# Reshaping a two-helix minibinder against a bacterial kinase

We start with a 70-residue minibinder whose two helices lie against a largely helical patch of its target, the 4-diphosphocytidyl-2-C-methyl-D-erythritol kinase of Actinomycetes.

Here is the target: MSLADGGGPAWVRASAPAKINLHLGVGPVRYDGFHPLATVYQAVGLLDEVTVAPAADWTVTVAGDERLALSDVPEDGTNIAVRAARLLAEHAGLDEPVSVRIDKGIPVAGGMAGGSADAAATLVACDALWQLGTPREELMLLAAELGSDVPFALVGGTAVGTGRGEVVVPAMVRGDYWWVVTGAAQGLSTPQVYGEFDVIAEGLGVGEPEIPDELMEALRAHDLEKLALSLHNDLEPAAIRLRPELSDVLATGIDETALGALVSGSGPSCLFLCSGREHAHQVAQSLRLAKAGDPVTVARGPVPGARVERFG

And here is the starting design: MTERERRIARRAEIAERYRAFLKSYAELYEENYERLSAKNDDGQASAAAQELLRDYGRERRDLIRELAEV

The two are predicted to dock like this:
Amino acid sequence: MSLADGGGPAWVRASAPAKINLHLGVGPVRYDGFHPLATVYQAVGLLDEVTVAPAADWTVTVAGDERLALSDVPEDGTNIAVRAARLLAEHAGLDEPVSVRIDKGIPVAGGMAGGSADAAATLVACDALWQLGTPREELMLLAAELGSDVPFALVGGTAVGTGRGEVVVPAMVRGDYWWVVTGAAQGLSTPQVYGEFDVIAEGLGVGEPEIPDELMEALRAHDLEKLALSLHNDLEPAAIRLRPELSDVLATGIDETALGALVSGSGPSCLFLCSGREHAHQVAQSLRLAKAGDPVTVARGPVPGARVERFG
Amino acid sequence: MTERERRIARRAEIAERYRAFLKSYAELYEENYERLSAKNDDGQASAAAQELLRDYGRERRDLIRELAEV
């Protein structure tokens, strides 16, 4: 069961991107406790990197900018990256512990699926470390088991997500999109945000979510004004209820010339659509001066999904 | 006042209406939550609150549309 014959790399480093939701439609909670989703994902150039190496025990360590709330990332077996490594090992019939080092670039608990990116990066890194050659469709099944957003982190680019978000179909888009992302010192609990949404949904008879044609048309045409009008997040009112200062953050970005703004997923990160690279940097600087977030970051999308970067 | 200064002023006005709009939903959300969570309530928010909560996305888009016209 050991692959330690000296034919494989001593370590592997992979990266995976943050996701944003250009559209997040949320249906009523189902009997099984999950919400049906209809979303348009885009992977953006905020990356986590994961380095795996053979070790005596399963371990995980976390590093990155302290403003990313790193203390909220578990450094034990509950970390989704360790779970991903162990799941792949079990799938392959291996008993080969690894150390997992995570270098965070994605806001923790910010609505951008940083944990899902870590899981995806770990899957591809361990697959390479153990030289398994695991078929893509098998990696996608493992990803879906780990979390609803993990499949998209493997896919990257721009894609439609359905089911609980794990059914991912790539979409064709034209060009690159420039975003400003505001972080917050404290994350928001995704279960709490969905709980607040459920109160709203119960009273209003919310139906099955859909992807509007206008959004897909804007993406195919690279029509930024139409895209700004089409940005949508059903969780946004719930997120603002739990974190009222988000209304001030969103409005500040609009005042500072962003084309459109929305809460990222369950929040509290906010996204600001810009006309290009230079505009994004201007808006980001204005938001920093207004102290509208910490950190305030420029990101470009679409970018590729999880991939091996280096090995040794 | 220059045309550039007028556009800046219009944008700031729209941004403030956007801020106020988002905050008004927090108040209506709280009202709706209390009514729907009460065991003895008939489970209905007021018709006005339901209409506003239902129309959140449309009202938001209208403000962004005004902004694009600046």

The binder's first helix runs from target Ile254 and Asp255, past Asp248 and Arg241, to Val199 and Ile200. The second returns by way of target Leu204, Glu236 and Leu229. Every structure and binding effect we discuss is predicted by computation, with nothing measured. Each mutant is compared with the best design so far, which we call the template.

## 1. Tyr29Trp, Leu53Val and Arg65His

Binder Tyr29 hydrogen-bonds to target Glu196 and rests against Ile200 and Arg241. Binder Leu53 meets target Leu204, while binder Arg65 grazes target Leu229.

Modelled with the target, this mutant seems a far weaker binder. No reliable pose emerges. Perhaps tryptophan is too bulky and the tyrosine hydroxyl is missed, but we cannot separate the three substitutions.

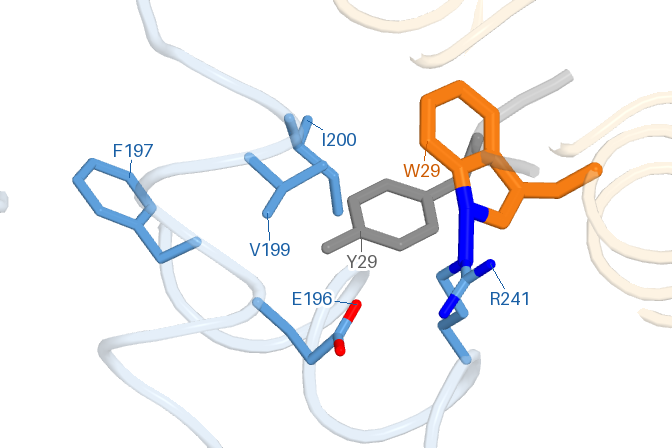
Tyr29Trp, with the old side chain in gray, the new one in orange, and target residues including Glu196, Ile200 and Arg241 in blue. Dashes in these pictures mark polar contacts in a single prediction; some don't hold up in repeat predictions, and the text doesn't count them.

## 2. Lys23Gln

Lys23, on the binder's first helix, forms a salt bridge with target Asp248.

Following Lys23Gln, the complex shows improved predicted binding, and this mutant becomes the template. The glutamine hydrogen-bonds to target Ser247, while binder Glu30 loses its salt bridge to target Arg241. A neutral amide may suit this spot, though the contacts alone hardly explain the gain.

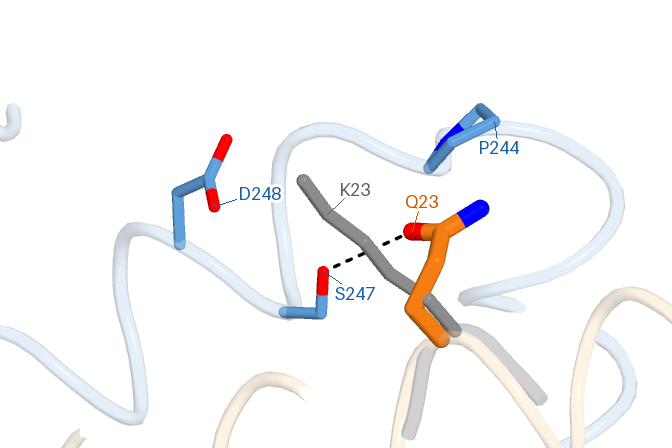
Lys23Gln beside target Pro244, Ser247 and Asp248.

## 3. Ala26Ser, Glu34Ser and Gln50Arg

On the binder, Ala26 brushes target Ile240, Glu34 has no steady partner, and Gln50 lies against target Leu204.

In this mutant, the bond with the target is predicted to be much weaker than in the template. The binder cannot be placed with confidence. Added polarity or charge beside hydrophobic side chains is one possible cause.

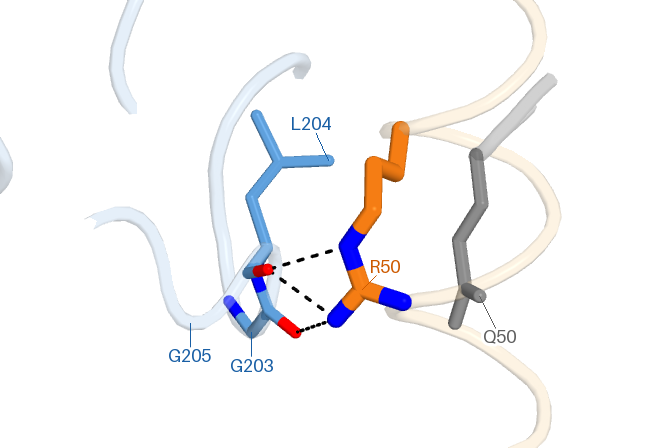
Gln50Arg beside target Gly203, Leu204 and Gly205.

## 4. Leu36Phe, Leu53Ala and Arg60Glu

Both binder leucines touch target Ile200, and Leu53 also reaches target Leu204. Binder Arg60 pairs with target Glu236 and hydrogen-bonds to the backbone of Leu231 and Ala261.

With these substitutions, computed affinity falls steeply, and there is no trustworthy pose. A glutamate facing target Glu236 would probably be repelled, although resizing the two hydrophobic side chains may matter too.

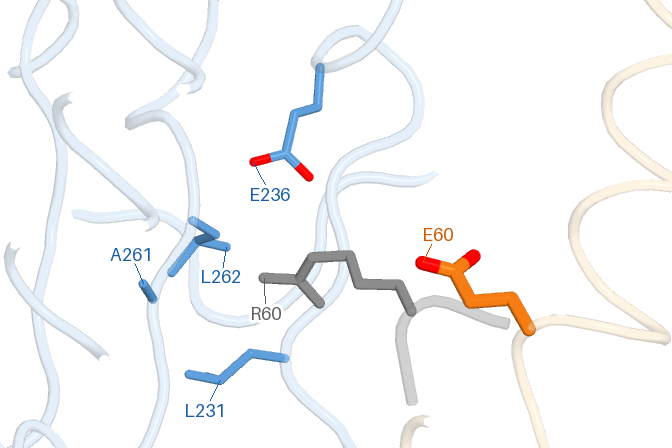
Arg60Glu, laid onto the template's pose, with target Leu231, Glu236 and Ala261.

## 5. Arg11His, Leu36Trp and Arg61Tyr

Binder Arg11 hydrogen-bonds to the target backbone at Ile254, Thr257 and Ala258. Binder Leu36 sits against target Ile200, and binder Arg61 skims target Leu229.

The modelled mutant seems about as good a binder as the template, which we keep. Yet it sits differently: His11 meets target Ile200 and Leu204, Trp36 grazes target Glu225, and Tyr61 hydrogen-bonds to target Glu236 and Ala261. The new contacts may roughly compensate for the old.

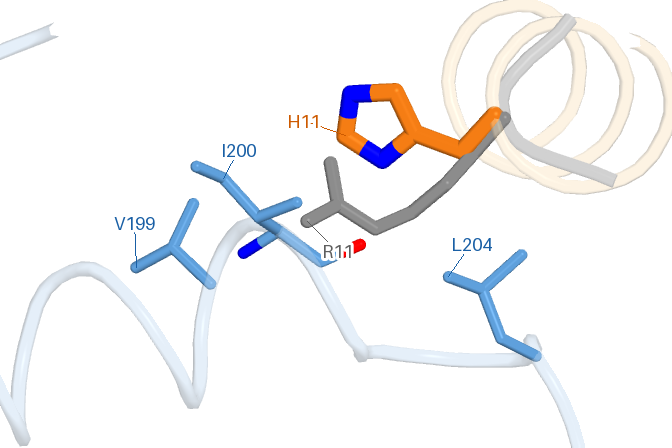
Arg11His, with the template laid onto the mutant's pose, near target Val199, Ile200 and Leu204.

## 6. Asn32Ile, Ser46Thr and Arg60Lys

In the binder, Asn32 just reaches target Ile200, Ser46 has no steady contact, and Arg60 holds target Glu236 and the nearby backbone.

Following these substitutions, the complex shows improved computed binding, so we carry all three forward. Lys60 keeps the salt bridge and the bond to target Ala261, Thr46 meets target Gly203, and Ile32 still only brushes target Ile200. Among other shifts, binder Glu30 regains target Arg241. Keeping the positive charge while adding a little packing may be what helps, but no single substitution can take the credit.

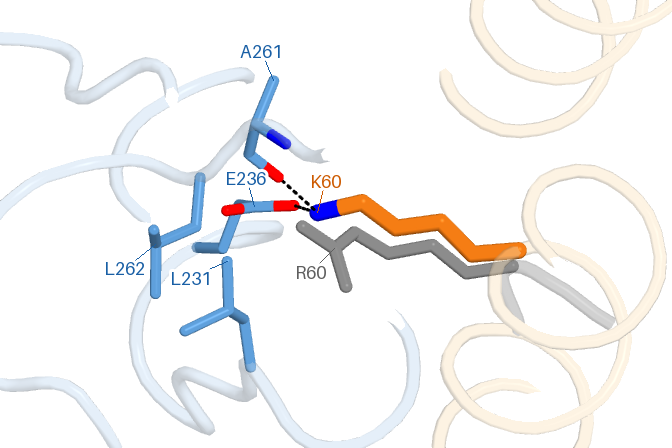
Arg60Lys beside target Leu231, Glu236 and Ala261.

## 7. Arg11Ile, Tyr25Leu and Ala26Gly

Binder Arg11 now touches target Thr257 and bonds to the backbone of Ala258. Binder Tyr25 leans on target Pro237, and binder Ala26 grazes target Ile240.

In this mutant, the predicted bond with the target is far weaker than in the template, with no dependable pose. Isoleucine's side chain cannot hydrogen-bond, and glycine tends to loosen helices; either could contribute.

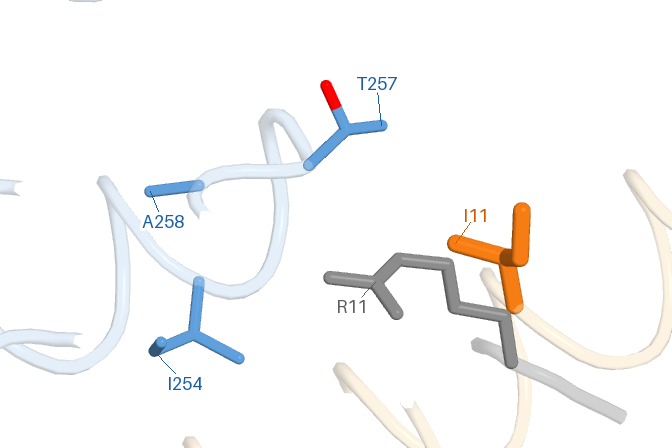
Arg11Ile beside target Ile254, Thr257 and Ala258.

## 8. Arg19Asn and Arg65Gln

Binder Arg19 forms salt bridges with target Asp248 and Asp255, hydrogen-bonds to Thr252 and touches Ala251. Binder Arg65 brushes target Leu229.

With this pair, expected affinity falls. Asn19 hydrogen-bonds to target Ser247 and Asp248 and still touches Ala251, while Gln65 settles against target Leu229. A short, neutral amide probably serves this acidic patch less well than arginine, though the second substitution clouds the comparison.

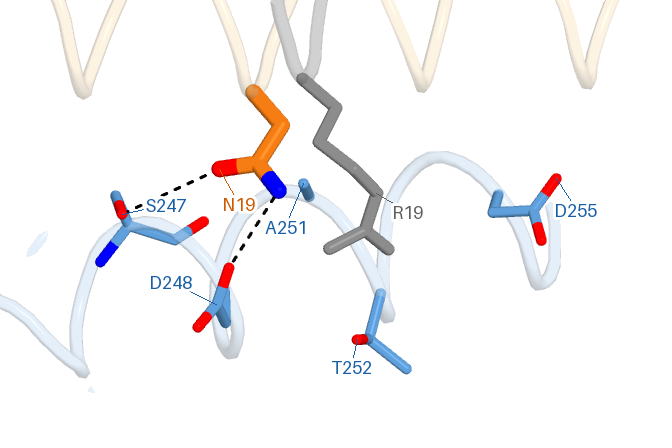
Arg19Asn with target Ser247, Asp248, Ala251, Thr252 and Asp255.

## 9. Arg19Tyr, Tyr56Glu and Leu67Ala

Binder Arg19 faces that same acidic patch. Binder Tyr56 hydrogen-bonds to target Glu236 and lies against Pro237, while binder Leu67 skims target Ile254.

Modelled in complex, this mutant appears a much weaker binder, and its placement is uncertain. Removing a positive charge and adding a negative one, both opposite target carboxylates, is a plausible cause.

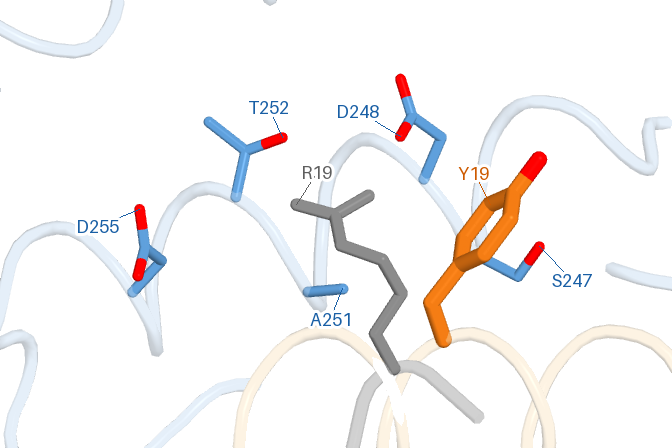
Arg19Tyr near target Asp248, Ala251 and Asp255.

## 10. Tyr18His and Leu53Ile

Binder Tyr18 covers target Ala251 and Ile254, and binder Leu53 contacts target Ile200 and Leu204.

Following these substitutions, predicted binding is severely impaired, and no convincing pose remains. Histidine offers less hydrophobic surface than tyrosine, and isoleucine branches closer to the backbone than leucine. Either might spoil the fit.

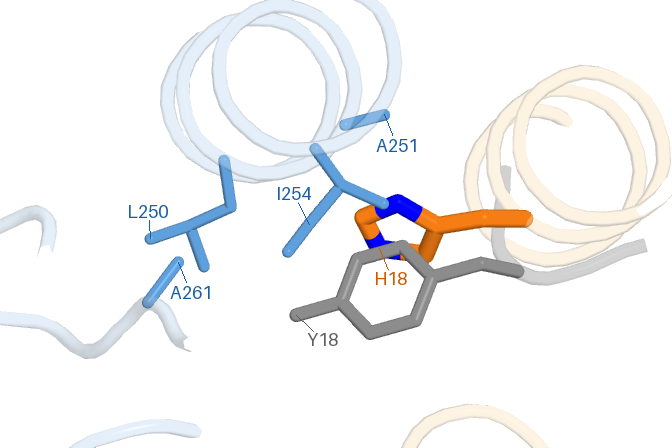
Tyr18His, laid onto the template's pose, with target Leu250, Ala251 and Ile254.

## 11. Ala15Met and Leu22Asn

On the binder's first helix, Ala15 touches target Asp255, and Leu22 lies against target Ser247 and Leu250.

In this mutant, the bond with the target is predicted to be stronger, and it becomes our template. Met15 spans target Ala251 and Asp255, while Asn22 hydrogen-bonds to target Ser247. Binder Leu53 and Tyr56 also gain contact with target Pro237 and Ile240, respectively. Methionine's longer reach and a polar partner for the serine may both help.

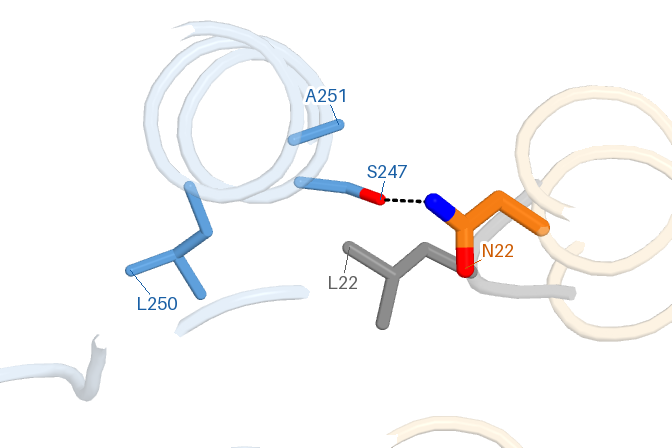
Leu22Asn beside target Ser247, Leu250 and Ala251.

## 12. Arg11Ile and Asn22Leu

In this template, binder Arg11 hydrogen-bonds to the target backbone at Ile254 and Asp255, and binder Asn22 to target Ser247.

With these substitutions, modelled affinity drops sharply. The binder shifts, so that Ile11 lies against target Ile200 and Arg241 and Leu22 grazes target His232. Those lost hydrogen bonds may have helped position the first helix.

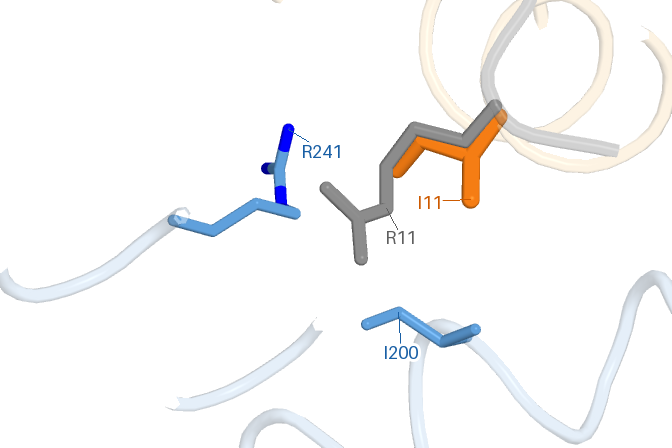
Arg11Ile, with the template laid onto the mutant's pose, near target Ile200 and Arg241.

## 13. Arg11Ile and Gln50Arg

Here we change binder Arg11, with its bonds to the target backbone, together with binder Gln50, which rests on target Leu204.

In the modelled complex, this mutant seems a weaker binder. The pose changes again: Ile11 meets target Ile200 and Leu204, while Arg50 pairs with target Glu225 and touches Leu259. That new salt bridge apparently cannot repay the loss of the template's arrangement.

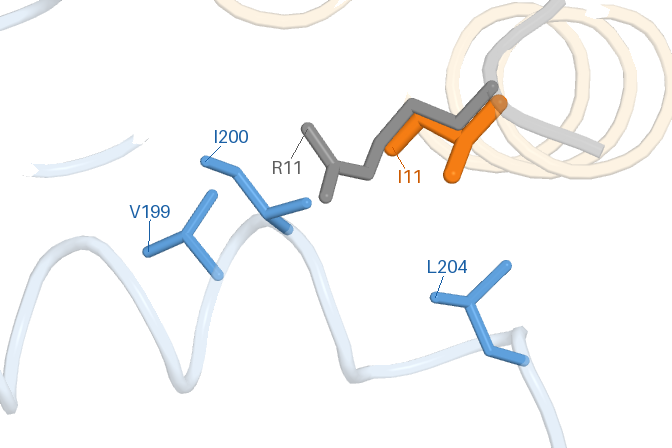
Arg11Ile, with the template laid onto the mutant's pose, near target Val199, Ile200 and Leu204.

## 14. Met15Ala and Gln50Arg

Binder Met15 lies across target Ala251 and Asp255, and binder Gln50 against target Leu204.

Following this pair, the complex shows greatly impaired computed binding. Arg50 still touches target Leu204, but Ala15 reaches only target Asp255. Binder Arg11 and Arg19 lose their bonds to that aspartate, and binder Asn22 loses its bond to target Ser247. Methionine may support this polar network, although the arginine could share the blame.

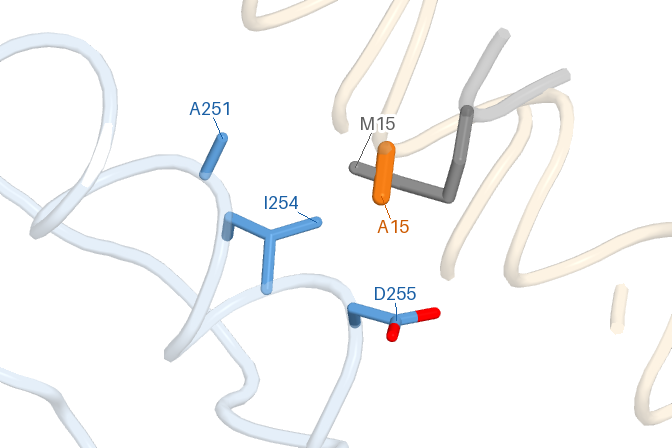
Met15Ala beside target Ala251, Ile254 and Asp255.

## 15. Arg11Ile, Asn22Leu and Gln50Arg

These three binder residues contact, in order, the target backbone at Ile254 and Asp255, target Ser247, and target Leu204.

In this mutant, the expected bond with the target is far weaker than in the template. In an altered pose, Ile11 touches target Ile200, Leu22 has no steady partner, and Arg50 meets target Glu225 and Leu259. The loss exceeds that of mutant 13, which differs only in keeping Asn22, so the asparagine seems useful in this background.

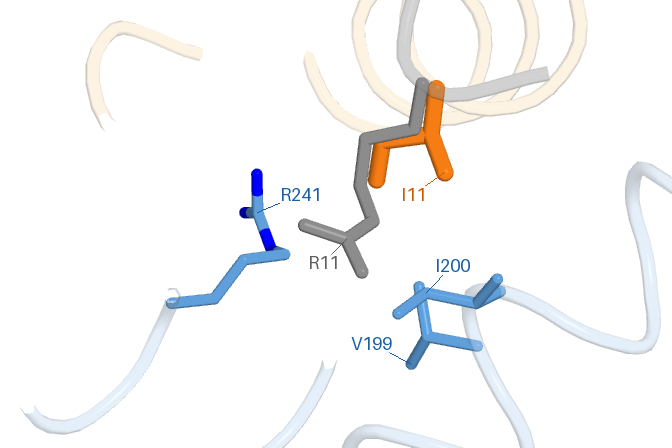
Arg11Ile, with the template laid onto the mutant's pose, near target Val199, Ile200 and Arg241.

## 16. Tyr25Leu

Binder Tyr25, on the first helix, makes only glancing contact with target Pro237.

With Tyr25Leu, predicted affinity falls. The leucine finds no steady partner, and binder Arg11 loses its bond to the backbone of target Ile254. The ring may help seat the helix, though so light a contact explains little.

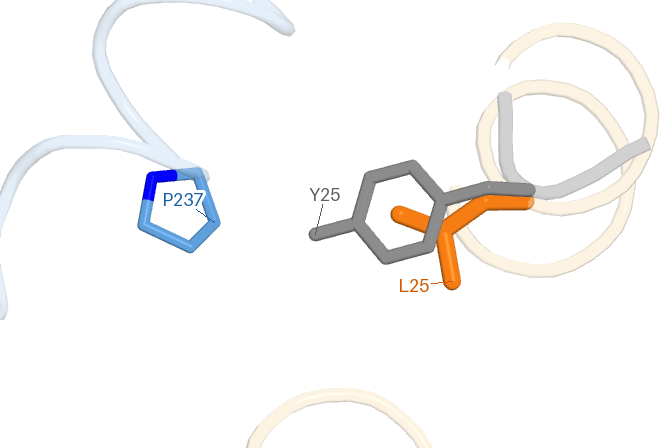
Tyr25Leu beside target Pro237.

## 17. Tyr33His and Ala49Gly

Binder Tyr33 hydrogen-bonds to target Glu196 and nestles among Val199, Ile200 and Arg241. Binder Ala49 brushes target Ile200 and Leu204.

Modelled with the target, this mutant looks a far weaker binder, with no reliable placement. The smaller ring may fill the site poorly, or glycine may destabilize the second helix.

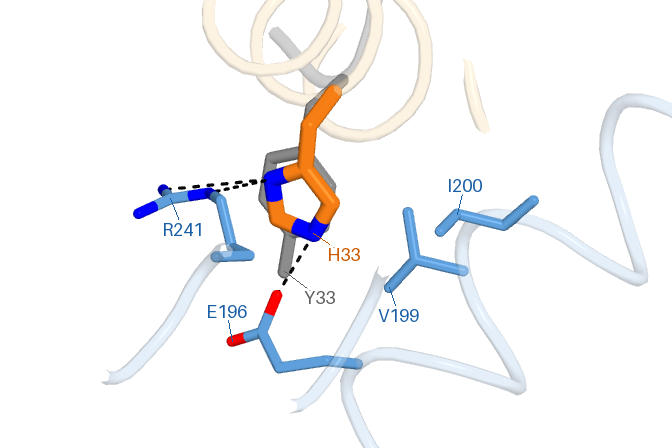
Tyr33His with target Glu196, Val199, Ile200 and Arg241.

## What this target wants

The best design is mutant 11, predicted to bind far better than the start, and with a confidently modelled interface. It carries Ala15Met, Leu22Asn, Lys23Gln, Asn32Ile, Ser46Thr and Arg60Lys.

Here is its sequence: MTERERRIARRAEIMERYRAFNQSYAELYEEIYERLSAKNDDGQATAAAQELLRDYGREKRDLIRELAEV

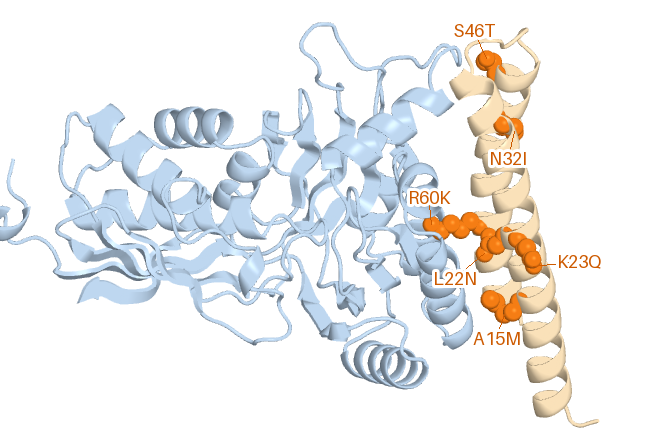
The whole final complex, with the target in pale blue, the binder in pale orange, and side chains that differ from the start as orange spheres.

Along the target helix from Ser247 to Asp255, the predictions favor polar bonds mixed with packing. The binder supplies Arg11 for backbone hydrogen bonds, Arg19 for a salt bridge, Met15 and Tyr18 for hydrophobic bulk, and neutral amides at 22 and 23.

Around target Ile200 and Pro237, they favor the binder's tyrosines at 25, 29 and 33 and leucines at 36 and 53, with binder Glu30 answering target Arg241. Opposite target Glu236, they favor binder Tyr56 and a positive charge at 60. Binder Thr46 and Gln50 cover the target loop at Leu204.

Only the substitutions at binder positions 23 and 25 are tested alone, so most of this advice is inferred from combinations. With that caution, the predictions argue against acidic side chains facing target Glu236, glycine within the helices, and smaller replacements for the interface tyrosines. They also disfavor designs with arginine at binder position 50 or isoleucine at 11, where a long hydrogen-bond donor seems to keep the binder in place.